Side-chain substitutions in a minibinder for a Bacillales collagen

A phenylalanine at the end of a strand, with two tyrosines in the same patch, marks the binding site on this target, a collagen from Bacillales (the sequence may cover only one domain). Every structure here is a computer model, and every statement about binding is a prediction from such a model, not a measurement.

Target sequence: MPILSTGPIENNAVSGVRPTQTVTVKLVKRDAVGGSAVSIQGYLLGATRILYVSEVINIAPNEVVTRDYFADLDAFEFIFTIGEATEEEIGISVWGKTSTGQLVNAHRVVTHEKLSSEV

Starting binder, 66 residues: GPKETLIFTKEEFDEIVELGAEDLSDNVSVEEFKKWVKENGFYLEIPDEIAKIFIKKIRKKIKARQ

In silico complex, binder last:
């Protein structure tokens, strides 16, 4: 099962305001066959990792799913696990936005492979 | 019923903060906030660190209304 991650994202305040206030995730199922499940895990990164987003999205053929998550945090990370599909069938984008919805960053989502993971 | 898993969408976070600023005092404790969240049907339990984030936002909103 492919696992993709933004890696940790720094979001410390600049002039008293954190640049990213909201994270927008888009999922796109590019093929017309079957459904797919995508697990989304969002972490608040402080001295420790704290899970603050955990949901499973079932995506129908050719469907586009958008989720907006709270992200006014000093640091965060998003992890995506794709069930029963290759990462080529599921497009994932992660965008940081200001409080007014202006785009701040597109965050790269790359494969996180665990060769010796038992889970 | 209140949820067991955390899904803090921007919309839900903002709703909790708005309602909290209407209902809670600016000296609300973490335990009082967690009880209020459960009683209002949002979450059965939230981590203390998350509760502190909400309380900070709620206090700021109460102050901005003065």

The phenylalanine is target F70. Binder residues 6 to 10, a loop leading into helix 1, lie along the target's strands and form backbone hydrogen bonds with target S54, F70 and D68. Helices 1 and 3 add side-chain contacts. Each design below modifies the current lead, initially the starting binder. Residues belong to the binder unless marked as the target's.

1. L6I, K10R and F13G alter a loop leucine resting on target Y52, a helix 1 lysine against target T22 and D68, and a helix 1 phenylalanine against target F70. Together they are predicted to weaken binding greatly. The binder can no longer be placed reliably, so its new contacts are unknown. Glycine removes the ring and favors helices poorly, a plausible cause.

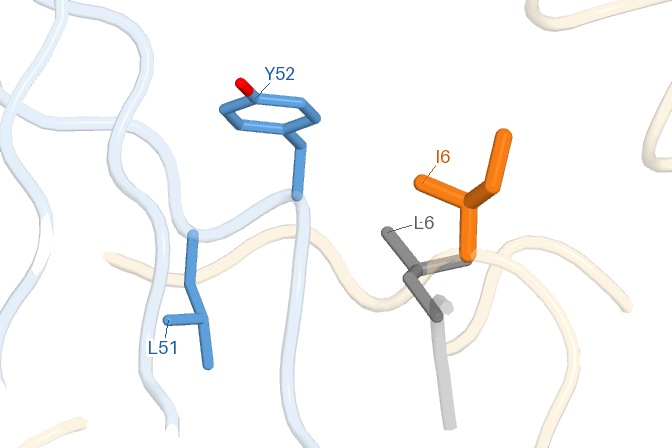
L6I beside target L51 and Y52, with the old side chain gray, the new one orange and target residues blue. These views use one predicted model apiece and draw its polar contacts as dashes; only those that persist from model to model count as bonds in the text.

2. F8I and F13M replace the rings that meet target Y52 and F70, respectively. The variant shows poorer predicted binding. Its position on the target is uncertain. Flexible methionine may cover target F70 less well than a flat ring does, although the two substitutions cannot be separated.

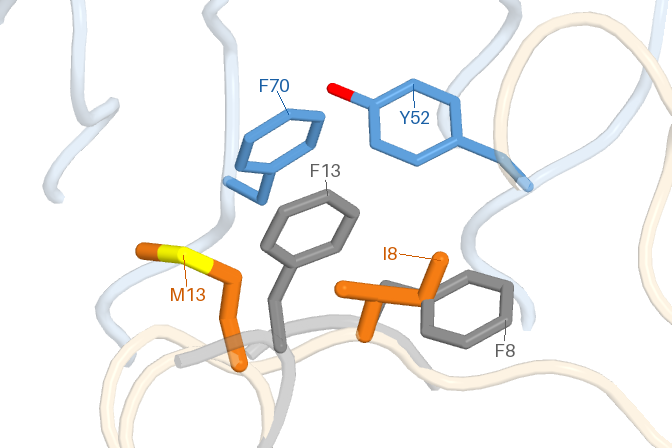
F8I and F13M with target Y52 and F70.

3. I7R, K10N and K57V change the loop residue touching target E55, the lysine beside target T22 and D68, and a helix 3 lysine that touches target F70 and forms a salt bridge with target D72. The computed verdict is destabilizing for binding. No dependable arrangement emerges, so contacts cannot explain the loss.

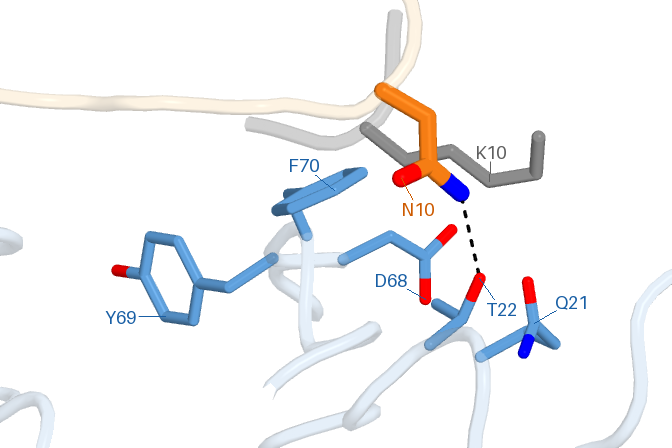
K10N near target T22, D68 and F70.

4. L6P, F8V and K10Q replace both loop side chains on target Y52 and the lysine beside target T22 and D68. The set improves predicted binding and becomes the current lead. P6 preserves the leucine's contacts. V8 touches target Y52 and F70 and makes backbone hydrogen bonds with both, the former newly. Q10 adds a hydrogen bond to target T22 and contact with target F70, while binder I50 reaches target Y52. The smaller, strand-favoring valine may let the backbone settle closer, but the credit belongs to the set.

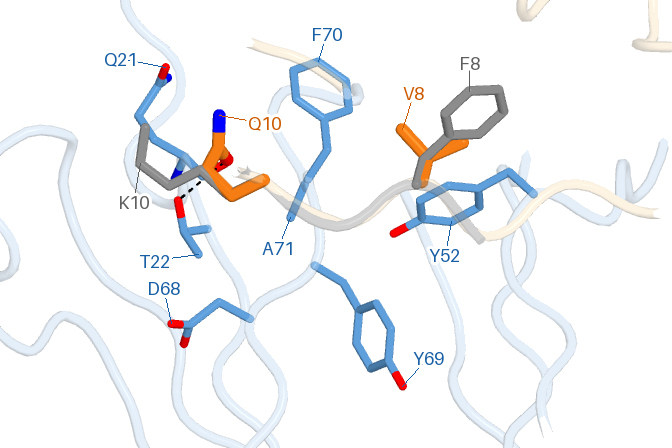
K10Q and F8V among target T22, Y52, D68 and F70.

5. F13P and I53L alter residues that meet target F70 from helices 1 and 3. This variant shows far poorer modelled binding. No trustworthy complex results. Proline has neither an aromatic ring nor an amide hydrogen and may distort helix 1, making it a likelier cause than the conservative leucine.

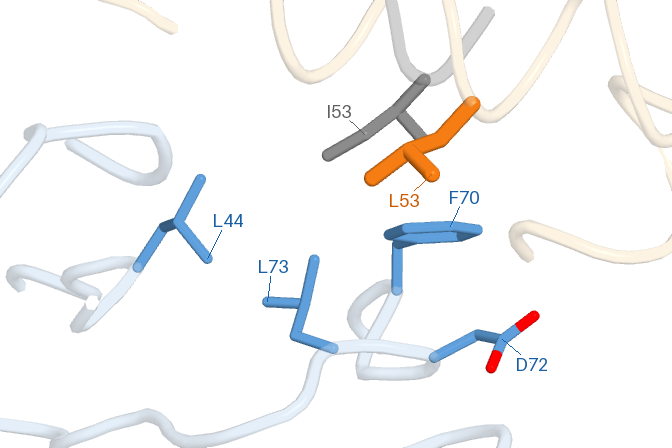
I53L near target L44, F70, D72 and L73.

6. T5P, P6L and I7V rework the loop, where T5 only grazes target S54, P6 lies on target Y52 and I7 meets target E55. The predicted effect on binding is stabilizing, and all three pass into the current lead. P5 now rests against target S54, L6 keeps the contacts of its position, and V7 touches target Y69 as well as E55. Proline may stiffen the loop's approach while the added contacts broaden its hold.

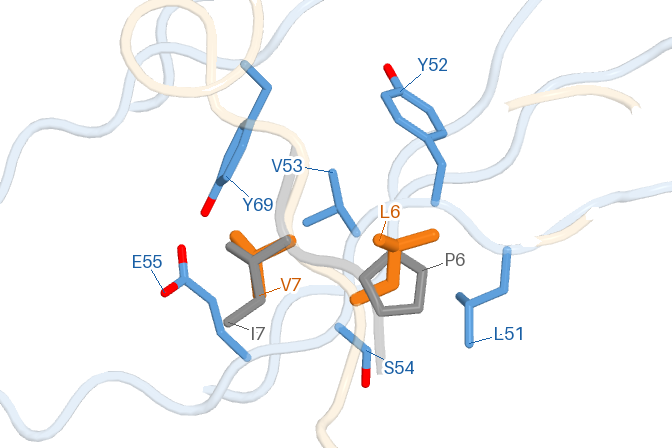
I7V and P6L alongside target Y52, S54, E55 and Y69.

7. L6F, Q10I and F13E replace the leucine on target Y52, the glutamine bonded to target T22 and the ring on target F70. They are predicted to weaken binding sharply. The binder's placement becomes unreliable. Isoleucine cannot make glutamine's side-chain hydrogen bond, and glutamate would bring a negative charge to a nonpolar ring, so either could contribute.

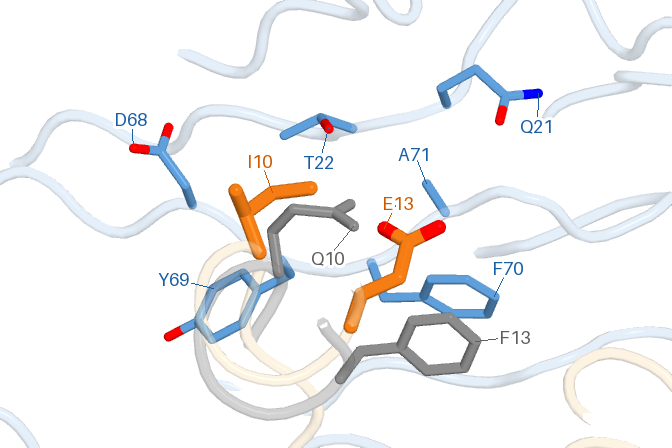
Q10I and F13E near target T22, D68 and F70.

8. L6K, Q10G and F13I change the same positions, facing target Y52, T22 and F70. The variant shows much poorer computed binding. Again the model finds no convincing fit. Glycine removes the side chain at 10, lysine puts charge into a nonpolar contact, and isoleucine may be the wrong shape at 13 despite being hydrophobic.

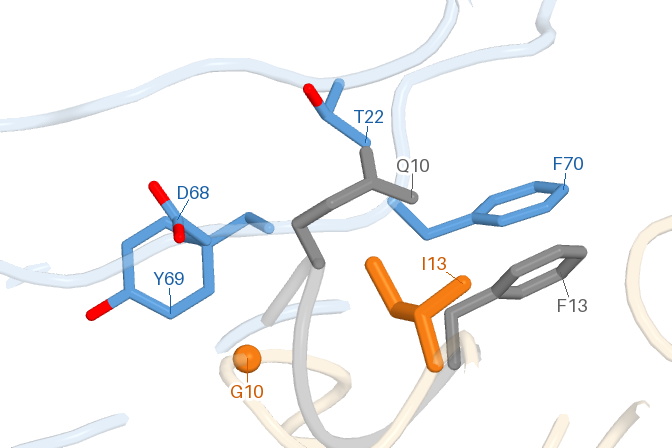
Q10G and F13I near target T22, D68 and F70, with the old binder laid onto the new pose.

9. P5H and T9W put aromatic side chains at loop positions touching target S54 and Y69, respectively. The prediction is strongly destabilizing for binding. H5 makes no lasting contact. W9 stays against target Y69 and gains a hydrogen bond to target E55, but V8 loses its backbone bond to target Y52. The bulky indole may displace the loop, in which case a new side-chain bond is poor compensation for backbone pairing.

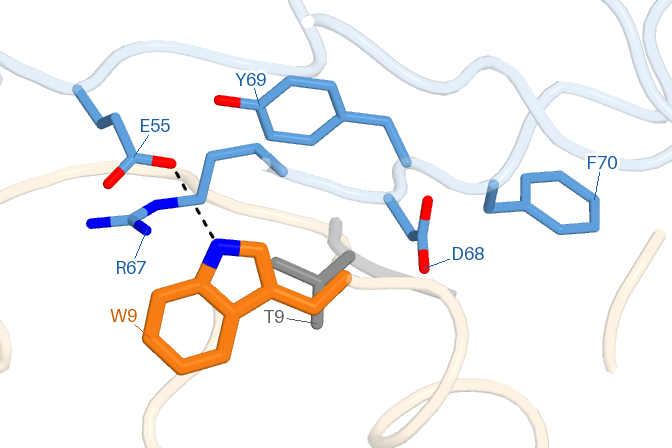
T9W with target E55, R67 and Y69.

10. K35D in helix 2 accompanies K57N and R59K in helix 3. Of the old residues, only K57 engages the target, through its salt bridge with target D72. The substitutions have essentially no effect on predicted binding and are not carried forward. None of the new residues holds a steady contact. The bridge therefore seems to contribute little, as is common for charge pairs exposed to water.

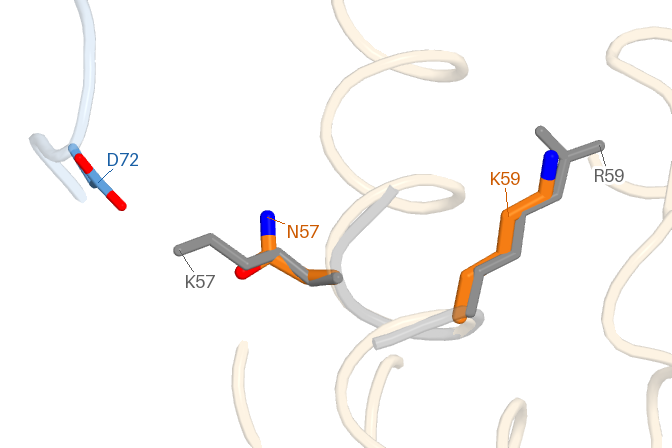
K57N and R59K with target D72.

11. Q10R, F13N and K57R alter the partners of target T22, F70 and D72, respectively. The variant shows far poorer predicted binding. Its contacts cannot be read with confidence. Since arginine preserves the charge at 57, suspicion falls on the small polar residue at 13 and the longer, charged one at 10.

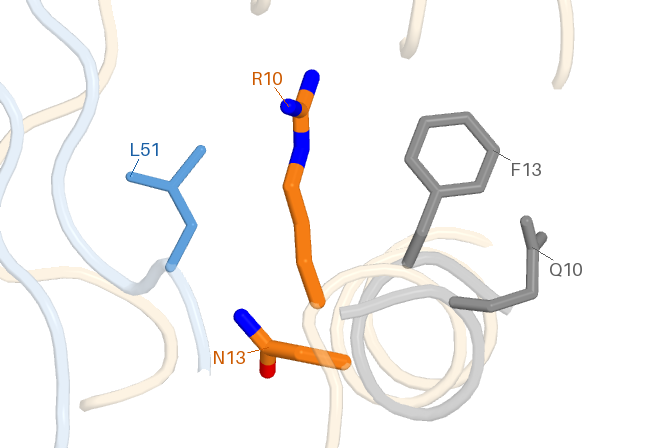
Q10R and F13N with target L51, the old binder superimposed on the new pose.

12. L6H and T9I replace the loop residues lying against target Y52 and Y69. The modelled verdict is severely destabilizing for binding. The binder has no well-defined seat on the target. Polar histidine may suit the tyrosine surface less than leucine does, though T9I could also be responsible.

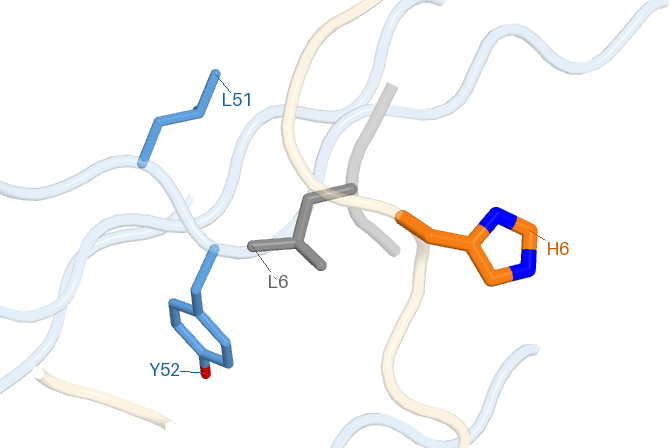
L6H beside target L51 and Y52.

13. P5T, L6V and F13Y modify residues touching target S54, Y52 and F70, respectively. They weaken predicted binding by a wide margin. T5 has no stable contact, V6 still meets target Y52 but loses the backbone bond to target S54, and V7 leaves target E55. Y13 remains on target F70. The start of the loop appears to loosen, perhaps because valine is shorter and branches closer to the backbone than leucine. A cost from the tyrosine hydroxyl cannot be excluded.

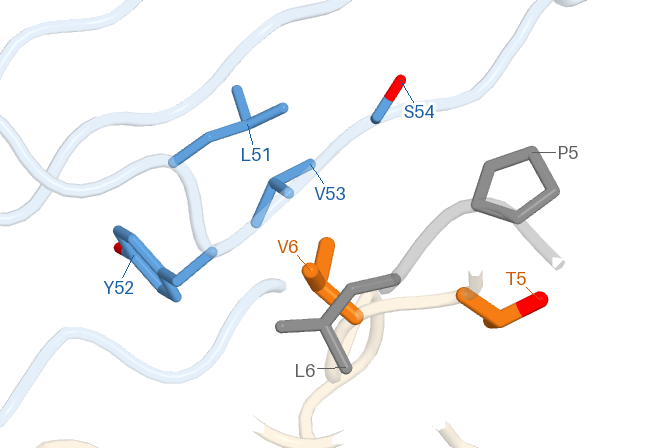
L6V and P5T along target L51, Y52, V53 and S54.

14. P5T and V7N replace the proline on target S54 and the valine touching target E55 and Y69. The variant shows better predicted binding and becomes the current lead. N7 lies against target S54 and E55, hydrogen bonding to the serine's backbone and to the glutamate. T5 has no steady contact, V8 gives up its packing against target F70, and binder I50 leaves target Y52. Asparagine's amide probably suits this polar stretch well enough to outweigh those losses. The result also suggests that P5T alone does not account for design 13.

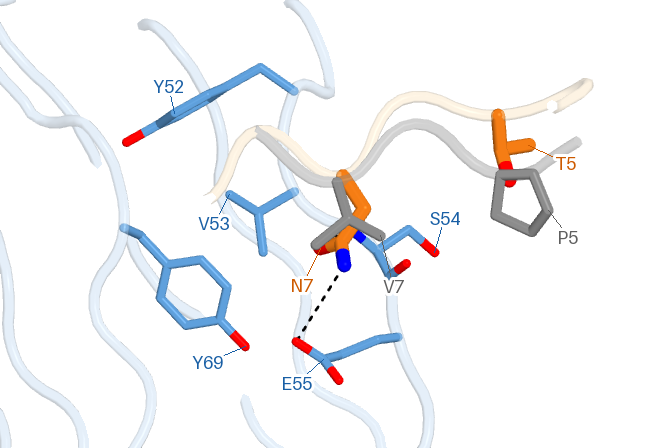
V7N and P5T near target S54, E55 and Y69.

15. Q10Y, E49D and K57R change the glutamine among target T22, D68 and F70, a helix 3 glutamate against target I50, and the lysine paired with target D72. The computed effect on binding is strongly destabilizing. D49 and R57 retain their predecessors' contacts. Y10 keeps the backbone bond to target D68 and still touches target T22, but loses the side-chain hydrogen bond and the packing against target D68 and F70. The likeliest reading is that a rigid ring cannot fit where glutamine does.

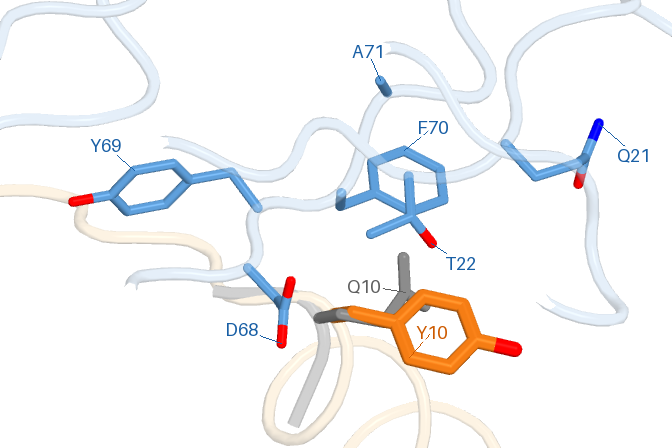
Q10Y among target T22, D68 and F70.

16. N7I, V8F and F13K replace the asparagine bonded to target S54 and E55, the valine paired with target Y52 and F70, and the ring on target F70. They are predicted to weaken binding greatly. I7 touches target E55 and Y69 without hydrogen bonds, and F8 lacks the backbone bond to target Y52, as in the starting binder. K13 still meets target F70 and binder I50 gains target L44 and Y52, but T9 leaves target Y69 and Q10 stops packing against target D68 and F70. The added nonpolar contacts apparently cannot offset a poorly seated loop.

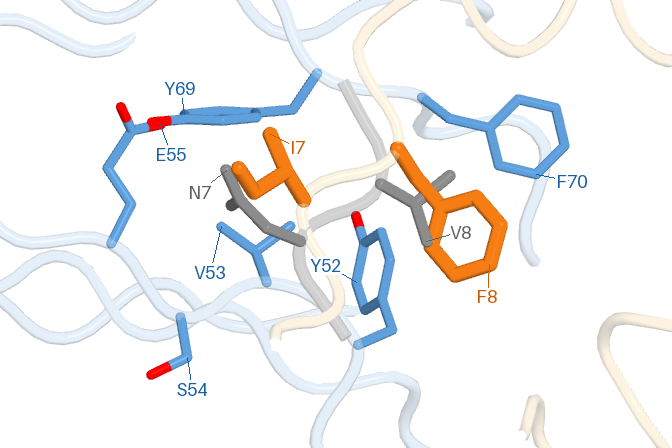
N7I and V8F alongside target Y52, S54, E55 and F70.

The best design overall is design 14, which differs from the start by I7N, F8V and K10Q. It is predicted to bind far better than the starting binder, and its interface is modelled with confidence.

Final sequence: GPKETLNVTQEEFDEIVELGAEDLSDNVSVEEFKKWVKENGFYLEIPDEIAKIFIKKIRKKIKARQ

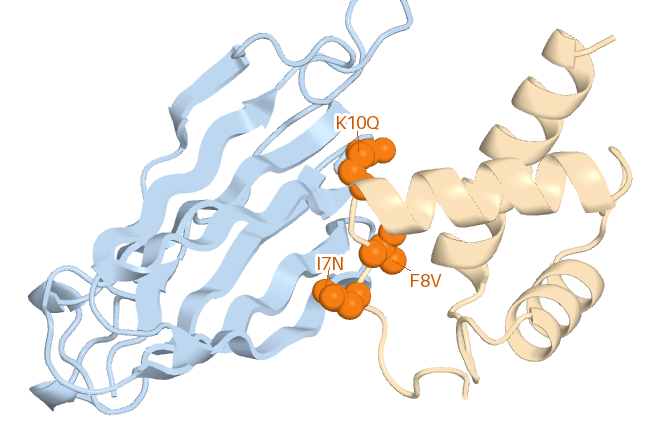
The final complex, with the target pale blue, the binder pale orange and side chains that differ from the start as orange spheres.

The predictions favor a binder whose residues 6 to 10 pair through their backbone with target S54, Y52, F70 and D68. Along that segment they favor leucine at 6 against target Y52, with proline also tolerated, and asparagine at 7 for hydrogen bonds to target S54 and E55. Compact valine suits 8, threonine at 9 lies against target Y69, and glutamine at 10 bonds to target T22 while touching target D68 and F70. F13 and I53 cover target F70, and binder P47, E49 and I50 meet target I50. The contact at position 5 and the salt bridge at 57 appear dispensable.

The predictions disfavor bulky rings at 8, 9 and 10, and changes that cost the loop a backbone hydrogen bond. Every design that replaces F13 also fares worse, so phenylalanine is the safest choice there. Because each substitution comes with others, these preferences are inferences from combinations.